# Designing an antibody Fv against a RidA family protein

The target is a RidA family protein from Epibacterium ulvae: MKISRQQIVAYVSVRFSGGSSGEQTEAVLQIMKQALEGAGSSMEKVVKVTIYVTDAAHFGPVNEVYERYLSALYPVRSLIAVDAWPLPFDVEIDCIAEV

The starting Fv, numbered sequentially along VH and along VL: VH: DVQLQESGPSLVKPSQTLSLTCSVTGDSITRQLWSWIRKFPGNRLEYMGYVFSEEIAFYNPSLKSRISITRDTSKNQYYLDLNSVTTEDTATYYCANYDLDYWGQGTLVTVSA VL: DIVLTQSPATLSVTPGNSVSLSCRASQSVGFKLHWYQQKSHESPRLLIKYTSYRESGIPSRFRGRGRGTRFRLSINSVETEDFGMYFCQQSNGRHLTFGGGTKLEIK

Here is the predicted structure of the unmutated complex.
């Protein structure tokens, strides 16, 4: 008899308003870390990150901050420029992590 | 330049396990999450789930007791196993990446006695 | 699960005319709504990602708009190669879901 096993994953989506895109990214990643830990996960268990920015000019500053938090862990990463947000923020980060 | 190709049987009997393979070329399977999707007669699409590793997968709740998605990094392939099939599992099965911008060509699987 | 309801189920149009397809979500998906075209005997093809961004190679006559729970795909001056099925899909969570589809057919 074959036993099917589902692993539990967490999906976390974080945004933060205020400051430069680098400062927003710092806040978003700190909030994401806390949310993962609250769900029984951790930054080390992140397997995919999607970064949304309102302008491609933000990719540089966002990437500099991102690499301090996640580059040594090598999650699958997507970077996406979107048009405008209805709210005054420049960065949103979503992740998928193992619980 | 990523390409995906489904393979497996086109006919499966009720109560058996449907097993499909997706062969990925143009990138390492370890660099993405990989999906299975199916299209029923009548053109309804259903997202079935995704895999990243042996420990990290997500399955559609409607299928979770019957579905397993696994991968083999040495063959650069990932797999669908769907247990205890019925005629209602007759569909075209697609492999795709998680972001759903690369799709295989699809394979029709008929479940019939 | 987030249910996506597409309308109309079937849309008949004469080539050269314009159409608008609707997708409504049972709860907000923000901007994370995508559109696919599927012609007979083909795999789904991504047209529009994240509400309004055309995938590479997609003609400018395809335009997406919306936010939250209400989204539309417009096709200006429909061409004969545009007939087929259109699906919306959301990625706002770990449970990805598709709409029921709109069939675009020649009038």
């Amino acid at each position: 008899m074959k036993i099917s096993r589902q692993q539990i994953v967490a999906y976390v989506s974080v945004r933060f308003s205020g400051g430069s895109s680098g400062e927003q990214t710092e806040a978003v990643l700190q909030i994401m870390k806390q949310a993962l830990e609250g769900a029984g996960s951790s930054m080390e268990k992140v397997v995919k990150v999607t970064i949304y920015v309102t302008d491609a000019a933000h990719f540089g500053p966002v990437n500099e901050v991102y690499e301090r938090y996640l580059s040594a862990l090598y999650p699958v990463r997507s970077l996406i420029a979107v048009d405008a947000w209805p709210l005054p923020f420049d960065v949103e980060i979503d992740c998928i992590a193992e619980v | 330049d990523v390409q995906l190709q489904e393979s497996g049987p086109s006919l499966v009997k009720p109560s058996q396990t449907l097993s499909l393979t997706c062969s990925v070329t143009g990138d390492s399977i370890t660099r993405q999450l990989w999906s299975w999707i199916r299209k029923f007669p009548g053109n309804r699409l259903e997202y079935m789930g995704y895999v990243f590793s042996e420990e990290i997968a997500f399955y559609n709740p409607s299928l979770k007791s019957r579905i397993s998605i696994t991968r083999d990094t040495s063959k650069n392939q990932y797999y669908l196993d769907l247990n205890s099939v019925t005629t209602e599992d007759t569909a075209t099965y697609y492999c795709a990446n998680y972001d759903l911008d690369y799709w295989g060509q699809g394979t029709l699987v008929t479940v019939s006695a | 699960d987030i249910v996506l309801t597409q309308s109309p189920a079937t849309l008949s149009v004469t080539p050269g005319n314009s159409v608008s397809l609707s997708c409504r979500a049972s709860q907000s998906v923000g901007f994370k709504l995508h559109w696919y075209q599927q012609k007979s005997h083909e795999s789904p093809r991504l047209l529009i990602k994240y509400t309004s961004y055309r995938e590479s190679g997609i003609p400018s006559r395809f335009r997406g708009r919306g936010r939250g729970t209400r989204f539309r795909l417009s096709i200006n001056s429909v061409e004969t190669e545009d007939f087929g099925m259109y699906f919306c899909q959301q990625s706002n969570g770990r449970h990805l879901t598709f709409g029921g589809g709109t069939k675009l057919e020649i009038k």

Every complex here is a predicted structure, and every effect on binding is computed rather than measured.

## The heavy-chain rim

VH R31, in CDR-H1, only grazes target V76. Does predicted binding get worse or better with VH R31L?

Result: Much worse, most likely. The design has no reliable pose on the target. So faint a contact does not explain so large a loss, and the starting Fv remains the parent, the design on which new swaps are made.

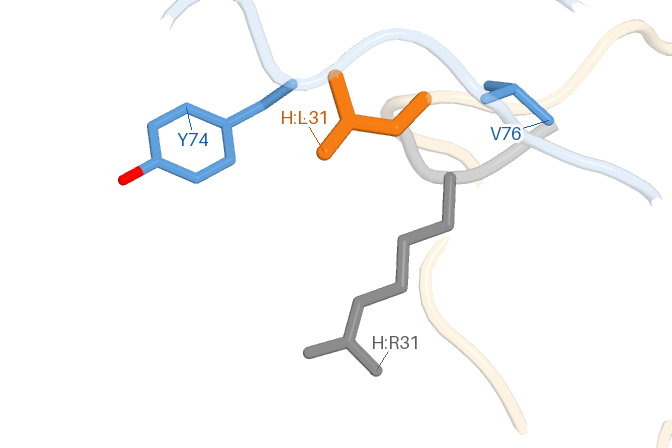
VH R31L overlaid on the parent's pose near target Y74 and V76, with the old side chain gray, the new one orange and target residues blue. These views use one predicted model apiece and draw its polar contacts as dashes; the text counts only contacts that most of the models share.

VH E55, in CDR-H2, brushes target Q7 and E98. How would you characterise the binding outcome of VH E55M?

Result: Essentially unchanged binding is predicted, and the parent stays. Methionine just reaches target R5 and Q7, probably burying too little surface to matter.

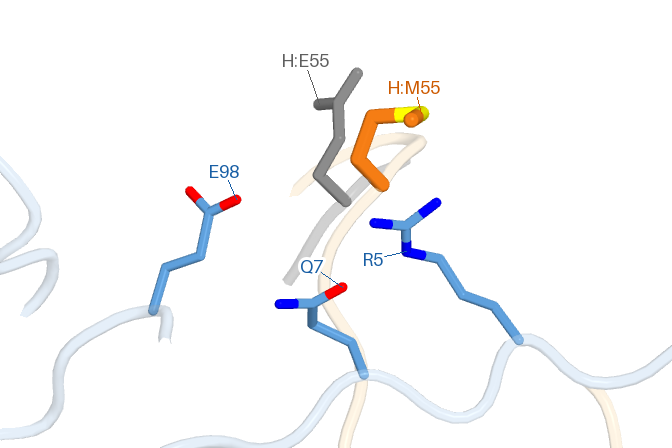
VH E55M with target R5, Q7 and E98.

## Around target K48 and Y52

VH Q32 skims target V76, and VH D99 in CDR-H3 forms a salt bridge with target K48. VL F31 in CDR-L1 lies against target Y52, V82, W85 and E92, while VL S91 skims target Y11. True or false: relative to the parent, VH Q32E + VH D99E + VL F31I + VL S91D would favor binding.

Result: False; it is predicted to disfavor binding, and is dropped. VH E99 keeps the bridge and adds a hydrogen bond to target S78, while VH E32 and VL D91 stay marginal. VL I31 holds only target Y52 and W85, and VH I67 loses its backbone hydrogen bond to target S4. Thinner packing at VL 31 is a plausible cause, but no swap is isolated.

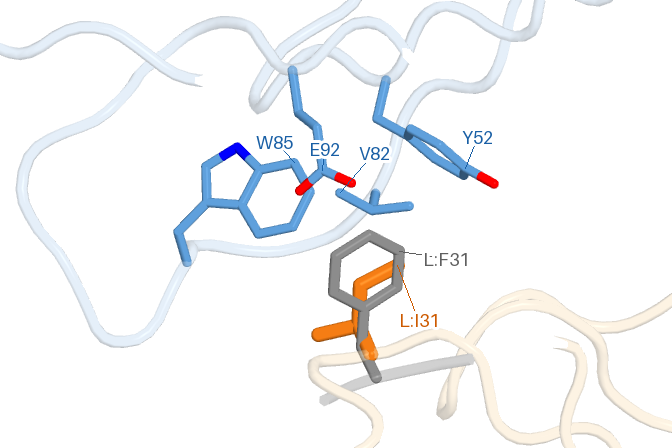
VL F31I with target Y52, V82, W85 and E92.

VL Y50, in CDR-L2, rests on target Y52 and I80. Three other residues make only light contact: VH R31 with target V76, VH Y50 with target V9 and I96, and VL Y53 with target A81. Could VH R31K + VH Y50W + VL Y50K + VL Y53H cost the binder some of its grip?

Result: Yes, the predicted grip loosens sharply, leaving no dependable pose, so the parent stays. Lysine may be a poor substitute for a ring against target Y52 and I80, though any of the four swaps could contribute.

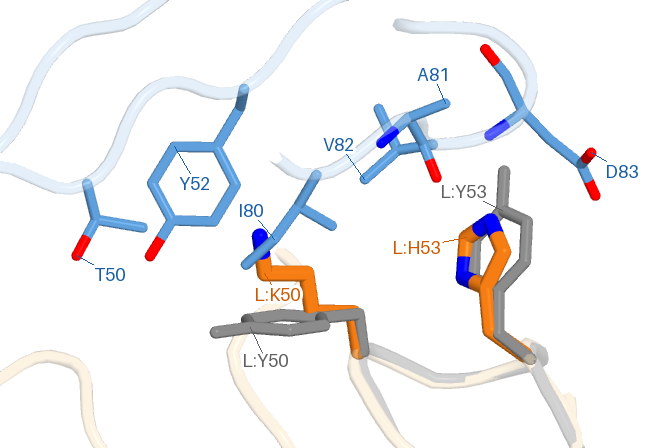
VL Y50K + VL Y53H overlaid on the parent's pose, with target T50, Y52 and I80 to D83.

## CDR-H2 and the light-chain loops L1 and L3

VH F52, in CDR-H2, sits against target V47. Does binding get worse or better with VH F52Y?

Result: Most likely neither, and the swap is not kept. Tyrosine holds target V47 and adds V76, while the VH I67 hydrogen bond to target S4 disappears. The shared ring probably does the same job in both.

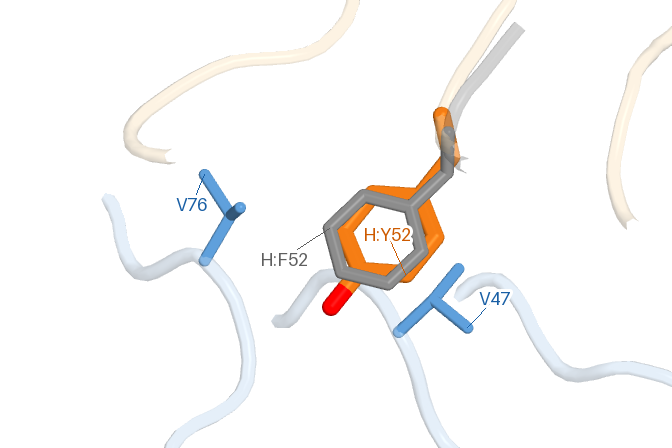
VH F52Y with target V47 and V76.

VL S91, in CDR-L3, hardly meets target Y11. What binding outcome do you expect from VL S91F?

Result: Little change in predicted binding, so serine stays. Even this large ring only brushes target Y11 and Y52, suggesting that the position has room but little to grip.

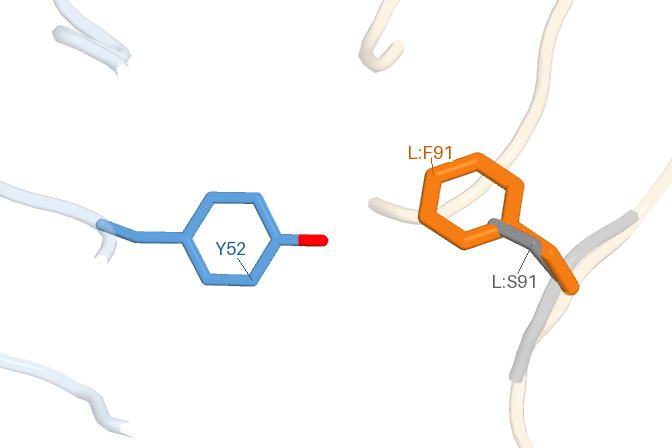
VL S91F with target Y52.

VL F31 nestles among target Y52, V82, W85 and E92. True or false: VL F31D would favor binding.

Result: False; it is predicted to disfavor binding heavily, and phenylalanine stays. No trustworthy pose emerges. The likely reason is that aspartate removes a ring from a largely aromatic, nonpolar patch and puts a negative charge near target E92.

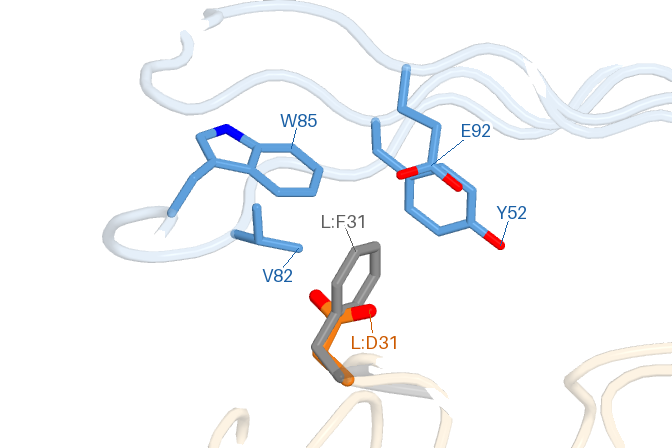
VL F31D overlaid on the parent's pose, with target Y52, V82, W85 and E92.

Back in CDR-H2, VH E55 lies at the fringe of target Q7 and E98. Could VH E55D weaken the binder's grip?

Result: No, the modelled grip stays about as before, and so does the parent. Aspartate makes the same faint contacts, and VH F52 picks up target V76. With glutamate, methionine and aspartate faring alike, VH 55 seems to contribute little.

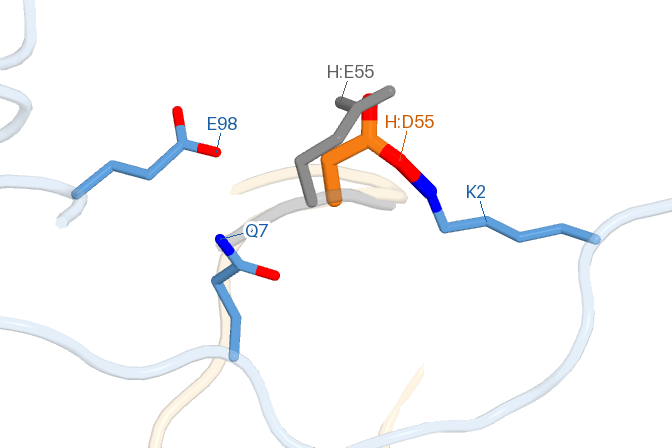
VH E55D with target K2, Q7 and E98.

VH L33 and VH Y98 both press on target K48, and VH Y98 also meets target I96. VL F31 occupies the patch by target Y52 and W85, and VL G93 grazes target Y11. Is binding worse or better with VH L33E + VH Y98N + VL F31W + VL G93A?

Result: Far worse, most likely, with no credible pose, and the design is discarded. Three packing residues change at once. Polar replacements may strip the cover from the hydrocarbon stem of target K48, or tryptophan may crowd its patch; the effects cannot be separated.

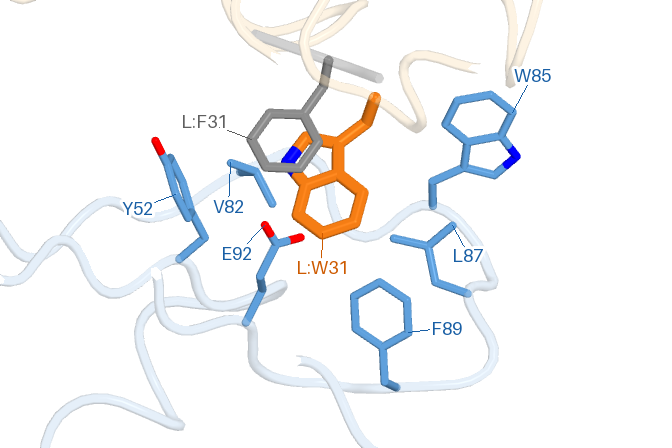
VL F31W with target Y52, V82, W85, L87, F89 and E92.

VL G93, in CDR-L3, makes only glancing contact with target Y11. How would you describe the binding outcome of VL G93S?

Result: About the same predicted binding, so glycine stays. Serine is just as distant a partner for target Y11, and the loop apparently tolerates a small side chain here.

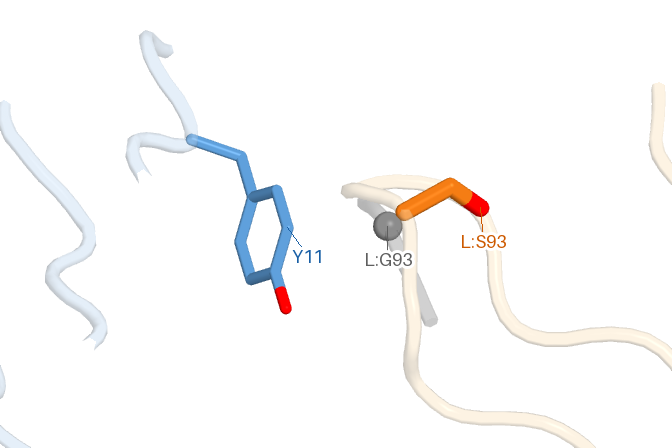
VL G93S with target Y11.

Nearby, VL S91 also skirts target Y11. True or false: VL S91V would favor binding.

Result: False; predicted binding is essentially unaffected, and the parent stays. Valine still only skirts target Y11, and VL F31 slips off target E92. As with phenylalanine, added nonpolar bulk seems to find no real partner.

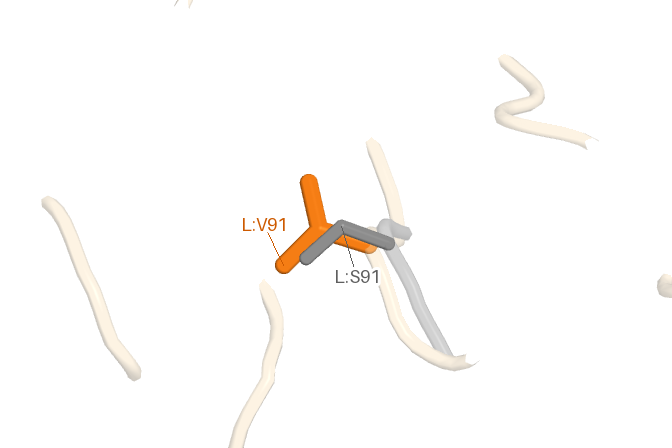
VL S91V, with no target residue close enough to be drawn.

## CDR-L2 and target A81 to A84

VL Y53 has just a light touch on target A81. Could VL Y53W cost the binder some grip?

Result: No, the predicted grip is much as before, and the swap is not kept. Tryptophan settles against target A81 and V82, while VH I67 loses its hydrogen bond to target S4. More contact here brings no net benefit.

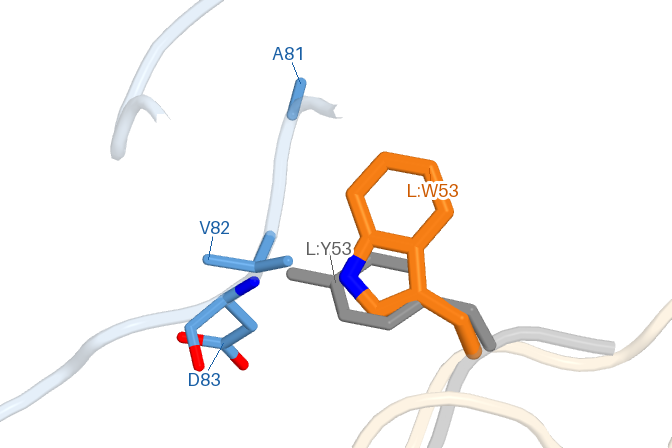
VL Y53W with target A81, V82 and D83.

Consider the same tyrosine beside target A81. Does binding get worse or better with VL Y53N?

Result: Better, most likely, and this design becomes the parent. Asparagine hydrogen-bonds to the backbone of target A81 and D83 and lies against D83. VL S52 also gains a hydrogen bond to the backbone of target A84. A short amide can both donate and accept hydrogen bonds, which probably suits this accessible backbone better than either large ring.

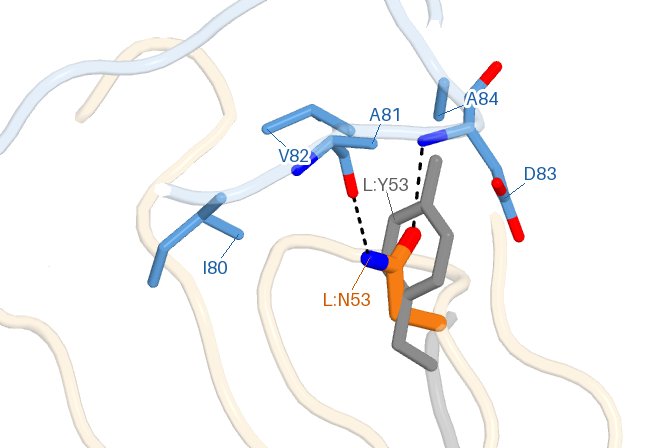
VL Y53N with target I80, A81, V82, D83 and A84.

## Around target V9, V47 and I96

In the new parent, VH I56 of CDR-H2 leans on target E98. What is the binding outcome of VH I56L?

Result: Improved binding is predicted, and the swap is carried forward. Leucine itself scarcely reaches target E98, but VH F52 gains packing against target V9 and E98, while the VL S52 bond to target A84 is lost. The benefit may be indirect: moving the branch point away from the backbone could let the nearby ring settle.

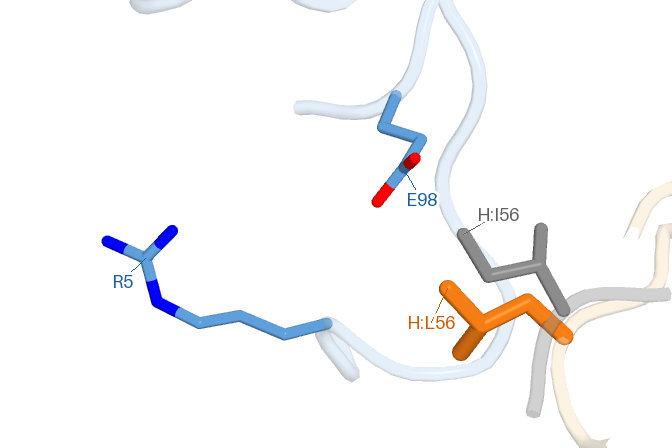
VH I56L with target R5 and E98.

VH R31 grazes target V76, and VH Y50 now rests on target I96. VL S52 brushes target D83 and A84, while VL R94 in CDR-L3 lies against target V9 and hydrogen-bonds to its backbone. True or false: VH R31L + VH Y50G + VL S52G + VL R94I would favor binding.

Result: True, by prediction, and all four swaps enter the parent. VL I94 gives up the hydrogen bond but packs against target V9 and I96. VH G50 makes no lasting contact, and VH L31 and VL G52 remain peripheral. VH F52 shifts from target V47 and E98 onto I96, VH L56 gains target V9 and V47, and VH F58 leaves target V9.

Removing the tyrosine may make room for this nonpolar repacking, but no single swap can be credited. Notice that VH R31L, so damaging to the prediction when made alone in the starting Fv, is tolerated in this setting; its contacts do not say why.

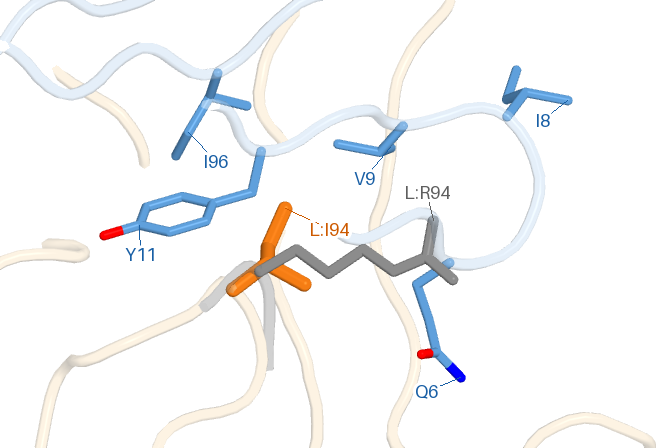
VL R94I with target Q6, I8, V9, Y11 and I96.

VH F52 now covers target V9 and I96, and VH L56 covers target I8, V9, V47 and E98. VH F58 meets target Q6, and VH D99 bridges to target K48. Could VH F52L + VH L56I + VH F58I + VH D99Y loosen the grip?

Result: Yes, the predicted grip loosens, and the parent stays. VH L52 and VH I58 make only faint contacts, and VH I56 keeps just target E98. VH Y99 trades the salt bridge for packing and hydrogen bonds around target K48, T50 and S78. VH Y98 leaves target K48, and VL I94 moves off target V9 while gaining Y11. Lost packing and the lost charge pair are both plausible causes.

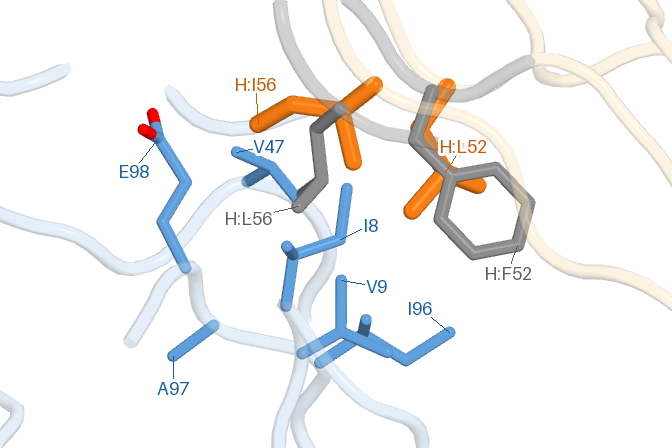
VH L56I + VH F52L with target I8, V9, V47, I96, A97 and E98.

## What the target wants

The best design carries VH R31L + VH Y50G + VH I56L + VL S52G + VL Y53N + VL R94I. It is predicted to bind far better than the start, with a confidently modelled interface.

Its sequence is: VH: DVQLQESGPSLVKPSQTLSLTCSVTGDSITLQLWSWIRKFPGNRLEYMGGVFSEELAFYNPSLKSRISITRDTSKNQYYLDLNSVTTEDTATYYCANYDLDYWGQGTLVTVSA VL: DIVLTQSPATLSVTPGNSVSLSCRASQSVGFKLHWYQQKSHESPRLLIKYTGNRESGIPSRFRGRGRGTRFRLSINSVETEDFGMYFCQQSNGIHLTFGGGTKLEIK

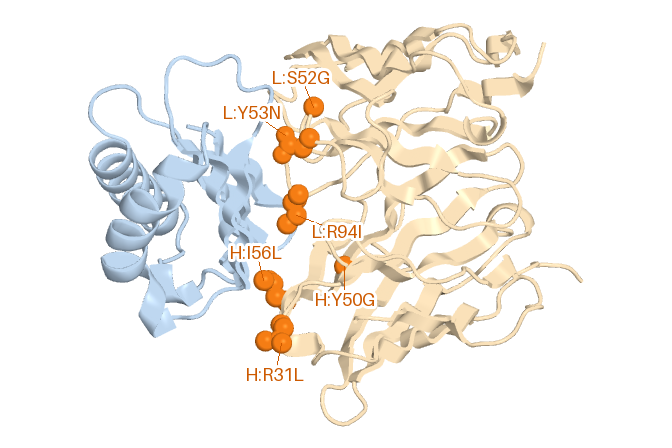
The final complex, with the target pale blue, the binder pale orange and side chains that differ from the start as orange spheres.

The predictions favor nonpolar cover over two target patches. Target Y52, I80, V82 and W85 take the rings of VL F31 and VL Y50. Target I8, V9, V47 and I96 take VH F52, VH L56 and VL I94, with leucine preferred to isoleucine at VH 56.

The modelled interface also pairs charges. Target K48 meets the acidic VH D99, flanked by VH L33 and VH Y98, and target E92 and D94 meet VL K32, though none of these binder residues was varied alone. Along the backbone of target A81 and D83, the predictions favor a short amide at VL 53.

They argue against an acid at VL 31, against VH R31L alone in the starting Fv, and against replacing several packing residues together. The single swaps tried at VH 55, VL 91 and VL 93, all on the fringe, offer no predicted gain.